# Substitutions in a minibinder designed against Protein C10

Target, Protein C10 from Aspidochirotida (possibly a single domain): MSLHMEPKLSLEDTKAALTDILDALLAPANKEKLDDARKVAGNDMMKMMHHVFPLVTKIQQEVIQKHGFGSEGEDAIKFVQTVRQYEIQDAEVAQLALRLKSNFLPPHPTMAPPQTP

Starting binder, 63 residues: SDEEIKKLARYAVLYVALETDPKPYSEKEIKEIGKSFFSKMKGLSKEEIEELTKLFAKFFNLK

Predicted complex (target, then binder):
């Protein structure tokens, strides 16, 4: 059961990396900073991108460096694209990805970004 | 600034990639998704939206 030909991580390593990111986001000091940032941002996506997204992505980038990725912003994108490849094939990856996504969401559902066409 | 625009485009890709179905999208579809996302944000000029959309499409196709 080959998942694909190119990803930097195996399925199990991808699950481990997602779990590590989620654990880091829930750590008390990080959660406090994220909660404060979400209060500032409210339901404004521009404010989310200025106050919340930098904190979430910093943690993500630090964790994925332990899993063989570089330190550039593009490396975080490559990691998420790896996740998307496994998400098709594995329900656990899909659930972990959903939890990661919730850390980027504004608190009010009416501010949800547009869905795909 | 150029660096702020790149950061916004990367953040948008990270968020949208987690939201969208994990399937291949054409460049046209990716640009439509990005433009829709940025057009709903406050404080962006038409020129900034066009630049962000171009970068969004570039970054969305990274592997």
């Amino acid at each position: 059961m080959s998942l694909h030909m190119e990803p930097k991580l195996s399925l199990e390593d991808t699950k481990a990396a997602l779990t590590d990111i989620l654990d880091a986001l829930l750590a008390p000091a990080n959660k406090e900073k994220l909660d404060d940032a979400r209060k500032v941002a409210g339901n404004d996506m521009m404010k989310m991108m200025h106050h919340v997204f930098p904190l979430v992505t910093k943690i993500q980038q630090e964790v994925i460096q332990k899993h063989g990725f570089g330190s550039e912003g593009e490396d975080a994108i490559k990691f998420v694209q790896t996740v998307r490849q496994y998400e098709i094939q594995d329900a656990e990856v899909a659930q972990l990805a959903l939890r990661l996504k919730s850390n980027f969401l504004p608190p009010h559902p009416t501010m949800a970004p547009p869905q795909t066409p | 600034s150029d660096e702020e625009i790149k950061k916004l485009a990367r953040y948008a890709v990270l968020y949208v990639a987690l939201e969208t179905d994990p399937k291949p999208y054409s460049e046209k579809e990716i640009k439509e998704i990005g433009k829709s996302f940025f057009s709903k944000m406050k404080g962006l000029s038409k020129e900034e939206i066009e630049e962000l959309t171009k970068l969004f499409a570039k970054f969305f196709n990274l592997k």

The site is helical. The binder's first helix runs along a largely nonpolar target surface that includes M49, F53, I77, V80 and F104, bordered by the charged E74, R84 and K101. Its other helices and loops reach target M45, M46, E74, I77, Q81 and R84.

All structures and effects on binding described here are computed, not measured in a laboratory. Substitutions are always in the binder, and each candidate is made from and compared with the baseline, the best design so far.

## L14V

Binder L14, in helix 1, rests on target A76, I77 and V80. Status of L14V: predicted affinity is about unchanged, and the baseline stays. Valine trades V80 for F104, so one nonpolar contact may offset the other.

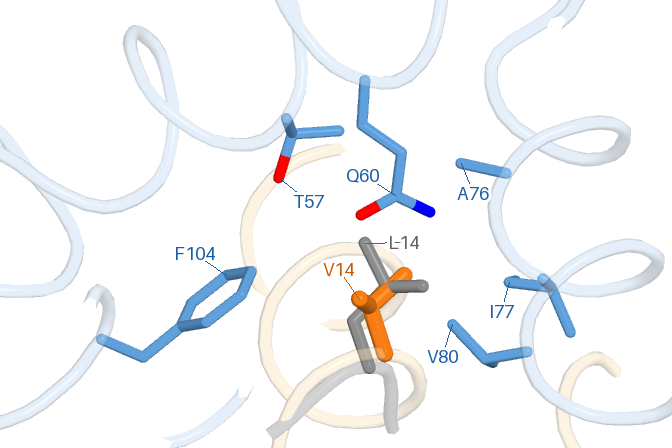
L14V near target A76, I77, V80 and F104, with the old side chain gray, the new one orange and target residues blue. In every panel, a dashed line is a polar contact in that particular model; the text counts only contacts that most of the models share.

## R10K, L14M and V16F

In helix 1, R10 lies against target G73, E74 and I77, L14 meets A76, I77 and V80, and V16 grazes R84. In the model, these substitutions render the binder less sticky and are dropped. K10 gains a salt bridge to target E74, M14 adds F104, and F16 stays peripheral. These contacts do not explain the decline.

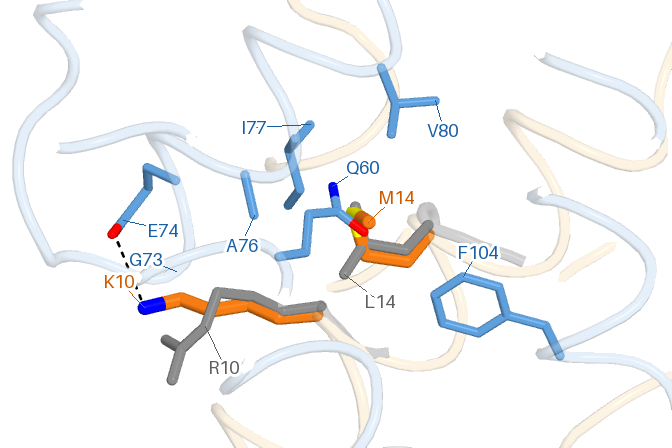
L14M and R10K near target G73, E74, A76, I77, V80 and F104.

## E19Y, I33S and M41F

Binder E19 forms a salt bridge with target K101 and touches P113. I33, in helix 2, has no steady target contact, and loop residue M41 meets target M45 and M46. This form is predicted to perform far worse than the baseline and is discarded. It has no reliable pose; losing the charge pair or disturbing the binder's own packing could contribute.

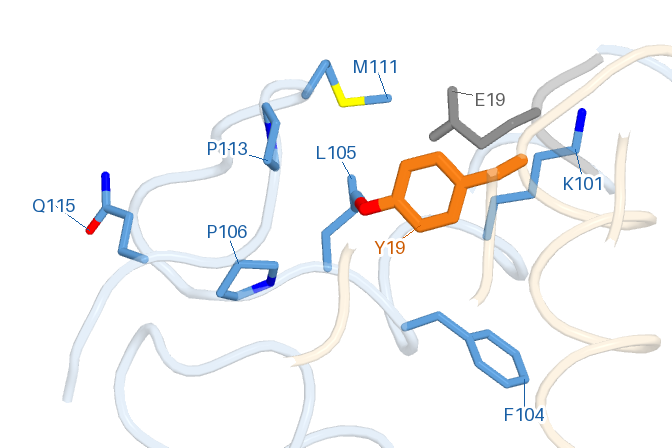
E19Y near target K101, F104, L105 and P113.

## A17M

Binder A17, late in helix 1, touches target R84 and hydrogen-bonds to it through the backbone. Status of A17M: predicted affinity improves, making this the baseline. Methionine keeps both interactions and also reaches target I77, V80 and Q81. Its flexible, nonpolar chain probably fills space that alanine leaves empty.

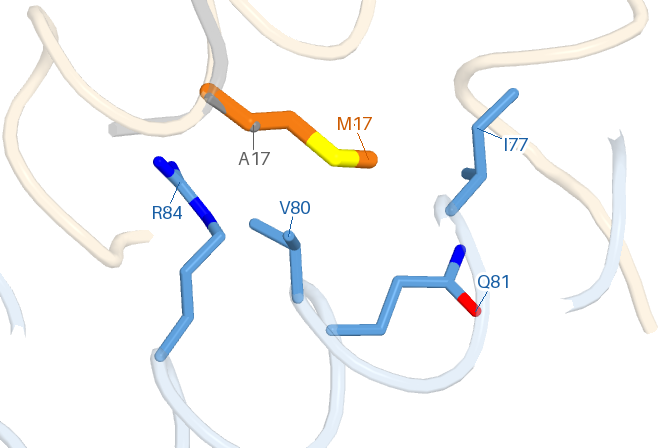
A17M near target I77, V80, Q81 and R84.

## R10H, K42I and K63F

Binder R10 contacts target G73, E74 and I77, while loop residues K42 and K63 only brush M46 and K78, respectively. The substitutions render the modelled binder much less sticky and are not kept. H10 loses target E74, I42 remains marginal, and F63 settles against E74, K78 and Q81. Removing positive charge near E74 may hurt, though no substitution is isolated.

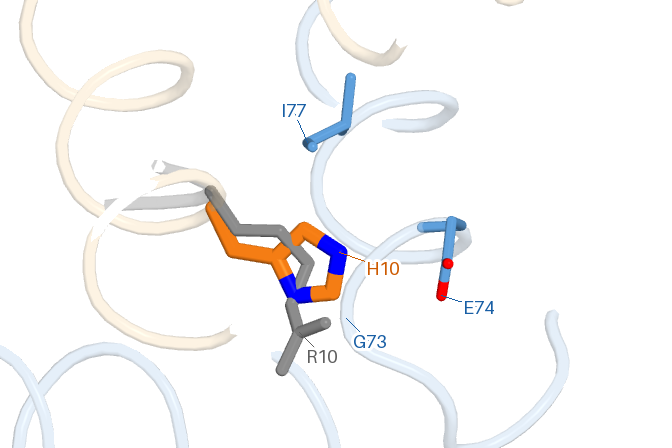
R10H near target G73, E74 and I77.

## M17W, E19S and F60L

Binder M17 spans target I77, V80, Q81 and R84, E19 pairs with K101, and the backbone of F60, in helix 3, bonds to Q81. This form is expected to fare far worse than the baseline, which stands. No dependable pose emerges. Rigid tryptophan may not fit where methionine does, but either other change could be responsible.

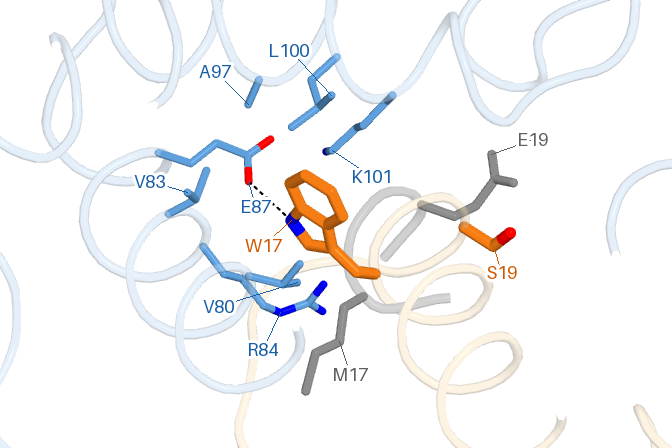
M17W and E19S near target V80, R84, L100 and K101.

## L14V, K23R and F59Y

Binder L14 sits on target A76, I77 and V80, loop residue K23 skims R84, and F59, in helix 3, covers E74 and I77. Status of the trio: predicted affinity improves, and all three enter the baseline. V14 again exchanges V80 for F104, R23 and Y59 keep their predecessors' contacts, and E19 loses its salt bridge to target K101. The contacts leave the gain unexplained, though L14V's earlier neutrality hints at a role for its companions.

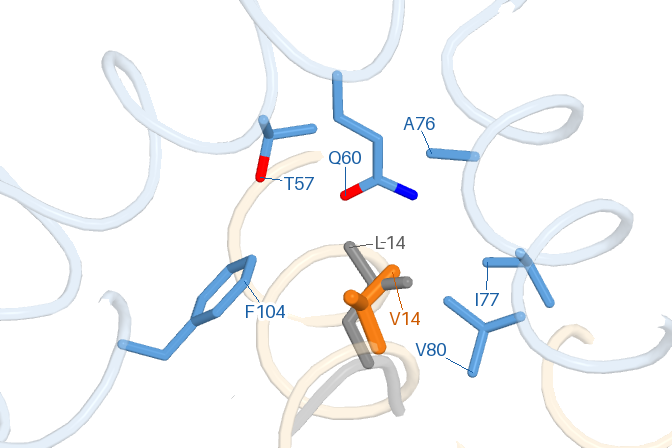
L14V near target A76, I77, V80 and F104.

## Y11L, Y15V and E19Q

In helix 1, Y11 lies on target F53, P54 and T57, Y15 meets M45, F53, F104 and L105, and E19 now only grazes K101. These changes leave the binder far less sticky in the prediction and are dropped. Its placement is uncertain, possibly because shrinking both aromatic residues removes too much cover from target F53.

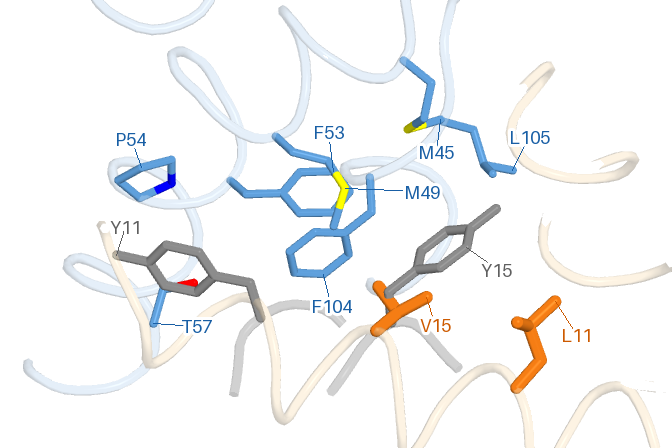
Y15V and Y11L near target M45, F53, P54, T57 and F104.

## M17R

Binder M17 contacts target I77, V80, Q81 and R84. The M17R form is predicted to perform far worse than the baseline and is rejected. Arginine retains only Q81 and the backbone bond to R84. Binder T20 also loses a hydrogen bond to target R84, and Y59 leaves E74. A positive charge probably suits neither the nonpolar patch nor the neighboring R84.

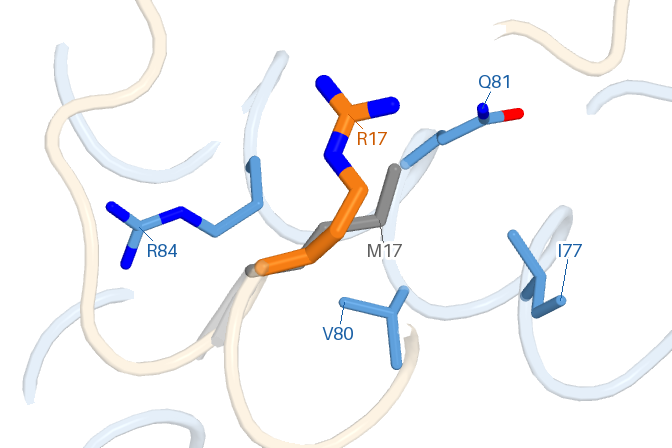
M17R near target I77, V80, Q81 and R84.

## E19Q

Binder E19, at the end of helix 1, is scarcely in contact with target K101. Status of E19Q: predicted affinity is roughly retained, and the baseline is unchanged. Glutamine rests against K101, suggesting that a negative charge is dispensable here.

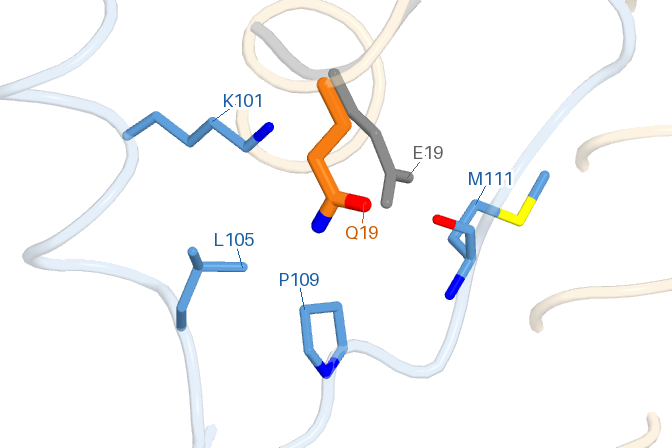
E19Q near target K101, L105, P109 and M111.

## A12E, L18F and F60Y

Binder A12 brushes target M49, L18 nestles among V80, L100, K101 and F104, and F60 lightly touches Q81 and R84. The set makes the modelled binder much less sticky and is discarded. No trustworthy pose results. Phenylalanine may crowd the space around position 18, or glutamate may sit poorly beside nonpolar target M49.

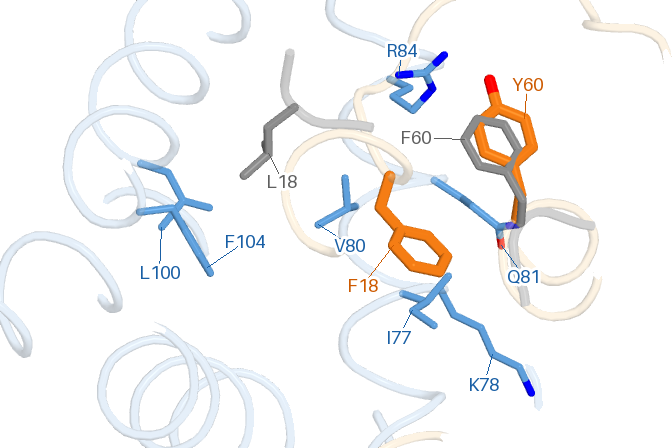
L18F and F60Y, laid onto the earlier design's pose, near target V80, Q81, R84, L100 and F104.

## Y11L, A12S and E19Q

Binder Y11 covers target F53, P54 and T57, while A12 and E19 skim M49 and K101, respectively. This form is expected to perform far worse than the baseline and is not kept. Its pose is unresolved. E19Q is neutral alone and both candidates with Y11L fare badly, so suspicion falls on the lost aromatic ring, without proof.

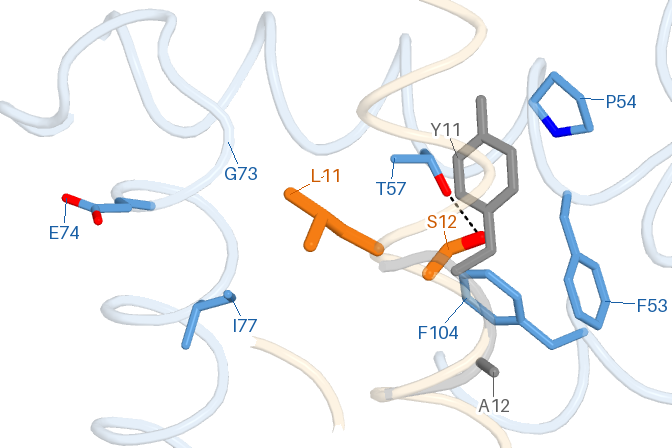
Y11L and A12S near target F53, P54, T57 and I77.

## M17L, P22D and Y59F

Binder M17 meets target I77, V80, Q81 and R84, loop residue P22 touches R84 and I88, and Y59 lies on E74 and I77. Status of the trio: predicted affinity falls sharply, and the baseline stays. L17 gives up target I77 and Q81, D22 loses I88, and F59 loses E74. The reduced packing plausibly outweighs the restored salt bridge from E19 to target K101.

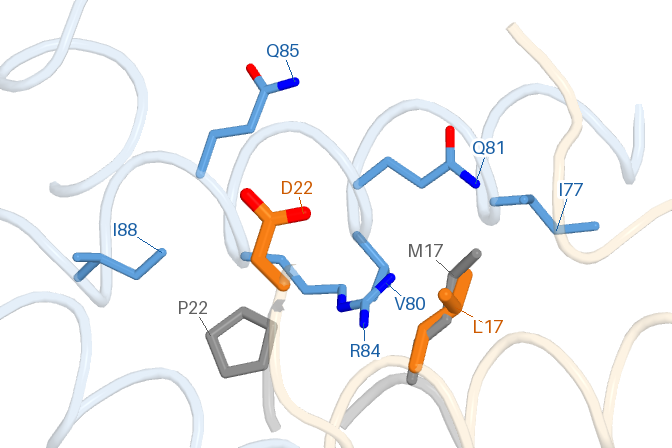
M17L and P22D near target I77, V80, Q81, R84 and I88.

## F37M, K42N and L62F

Binder F37, in helix 2, rests on target M45 and M49, and K42 grazes M46. Near the C-terminus, L62 contacts target E74 and I77 and bonds to Q81 through its backbone. These substitutions render the binder far less sticky in the model and are dropped. With no credible pose, disrupted packing at position 37 or 62 is only a conjecture.

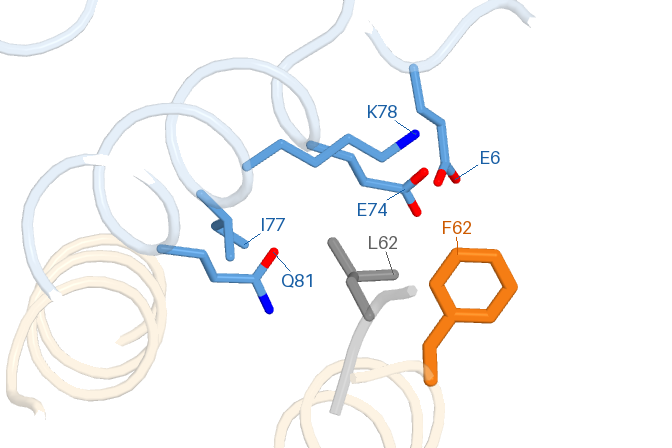
L62F, laid onto the earlier design's pose, near target E74, I77, K78 and Q81.

## E19Y, F37K and M41W

Binder E19 skims target K101, F37 meets M45 and M49, and M41 touches both of those and M46. This form is predicted to do far worse than the baseline, which remains. The complex cannot be placed reliably. A charge and a bulky ring may both be unwelcome in the target's methionine cluster.

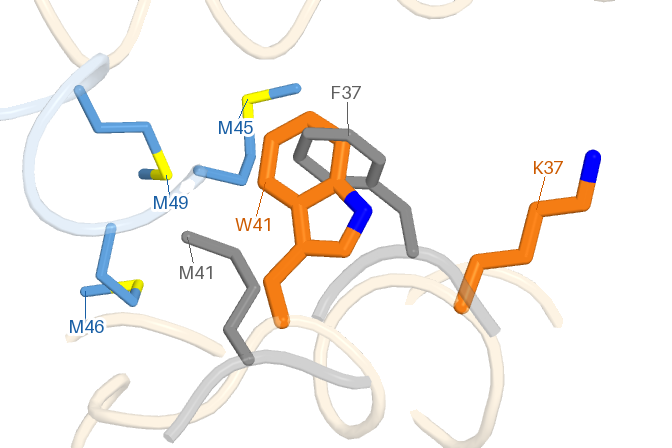
M41W and F37K near target M45, M46 and M49.

## V13Y, Y15W and E19D

In helix 1, V13 touches target I77, Y15 meets M45, F53, F104 and L105, and E19 brushes K101. Status of the trio: predicted affinity drops steeply, and none is kept. Y13 adds a hydrogen bond to target Q81, W15 loses M45, and D19 forms a salt bridge with K101. Meanwhile V14 shifts from target I77 to V80, and M17 loses I77 and Q81, suggesting that the larger rings displace useful packing.

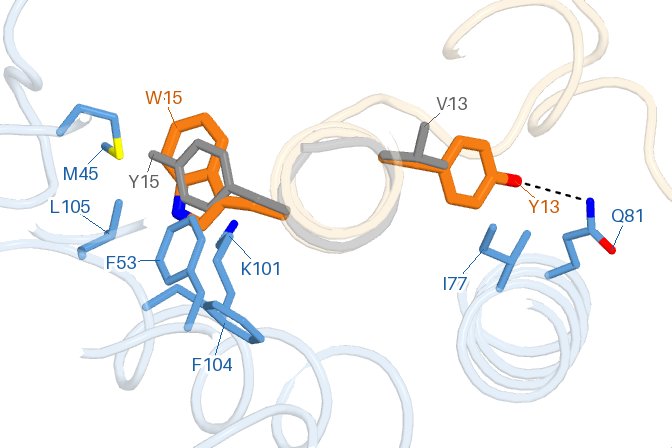
Y15W and V13Y near target M45, F53, I77, Q81 and F104.

## E4V, Y15V and T20I

Binder E4, early in helix 1, hydrogen-bonds to target H50, and Y15 contacts M45, F53, F104 and L105. Loop residue T20 bonds to target R84 through both backbone and side chain. In the model, these substitutions render the binder stickier and become the baseline. V4 only grazes H50, V15 keeps just F53 and F104, and I20 retains the backbone bond. These thinner contacts do not account for the gain. Y15V is evidently tolerable here, which further implicates Y11L in their earlier shared decline.

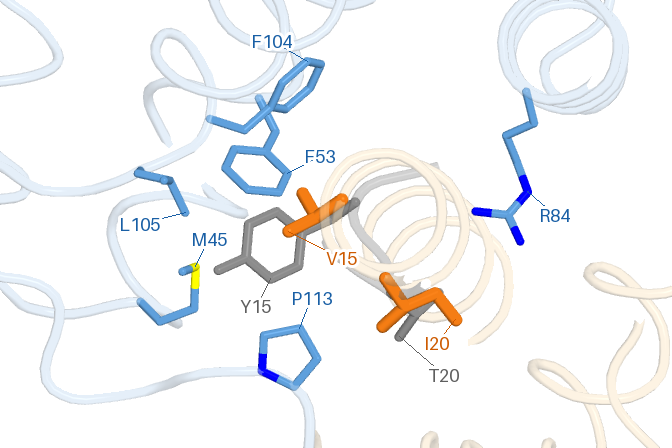
Y15V and T20I near target M45, F53, R84, F104 and L105.

## L8M, Y25E and Y59K

Binder L8, in helix 1, touches target M49, loop residue Y25 skims R84, and Y59 covers E74 and I77. This form is expected to perform far worse than the baseline and is discarded. M8 adds target M46, E25 makes no steady contact, and K59 keeps I77 while forming a salt bridge with E74. The loop also shifts: I20 loses its bond to target R84, P22 leaves R84 and E87, and R23 bonds to the R84 backbone, bringing like charges together. That rearrangement may be the cost.

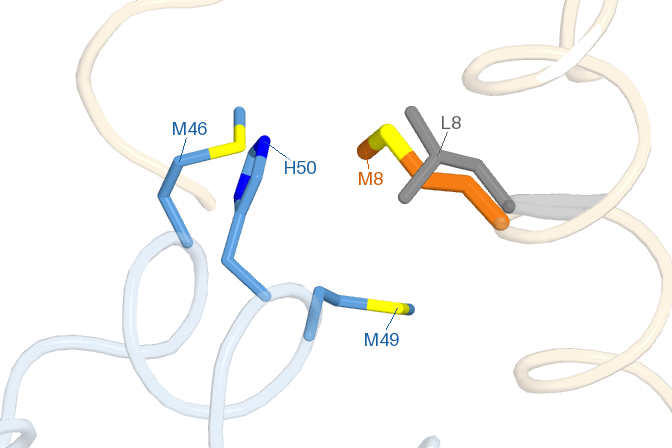
L8M near target M46, M49 and H50.

## R10Y

Binder R10 lies along target G73, E74 and I77. Status of R10Y: predicted affinity is greatly diminished, and the baseline stands. Tyrosine keeps G73 and I77 but loses E74, as histidine does. A long, positive side chain probably suits this acidic edge, although the decline of the lysine-containing candidate leaves open whether charge suffices.

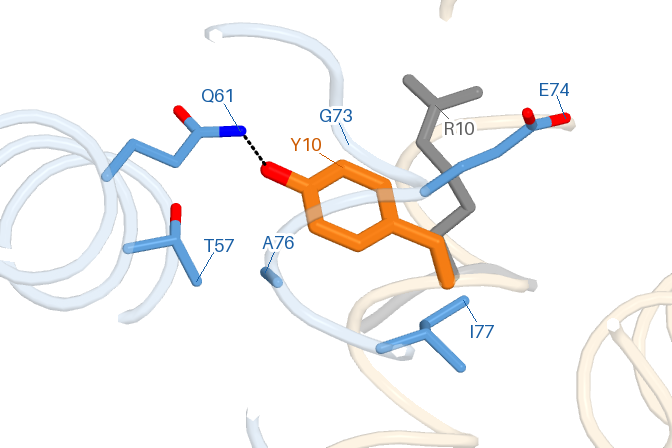
R10Y near target G73, E74, A76 and I77.

## The final design

The best design overall carries E4V, L14V, Y15V, A17M, T20I, K23R and F59Y. It is predicted to bind far better than the starting binder, with a confidently modelled interface.

Final binder: SDEVIKKLARYAVVVVMLEIDPRPYSEKEIKEIGKSFFSKMKGLSKEEIEELTKLFAKYFNLK

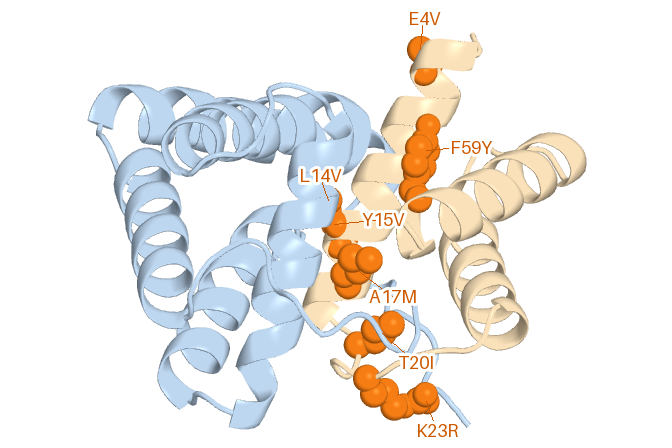
The final complex, with the target pale blue, the binder pale orange and side chains that differ from the start as orange spheres.

## What the target wants from a binder

The predictions favor nonpolar packing along helix 1. The clearest preferences, each supported by a single substitution, are methionine at binder position 17, spanning target I77, V80, Q81 and R84, and arginine at position 10, beside target E74. Valine suffices at 14 and is tolerated at 15, both touching target F104, while position 19 accepts glutamate or glutamine.

Evidence from combined substitutions is weaker. It favors keeping binder Y11 over target F53, P54 and T57, L18 near V80 and L100, and F37 and M41 against the methionine cluster. It also supports Y59 and L62 beside target E74 and I77, and a loop at positions 20 to 22 that holds target R84 through backbone bonds and proline packing.

The predictions disfavor arginine at 17 and tyrosine at 10 and, less certainly, leucine at 11 and larger rings at 13, 15, 17 or 18. New salt bridges appear in several candidates with lower predicted affinity, so they should not be pursued at the expense of close nonpolar packing.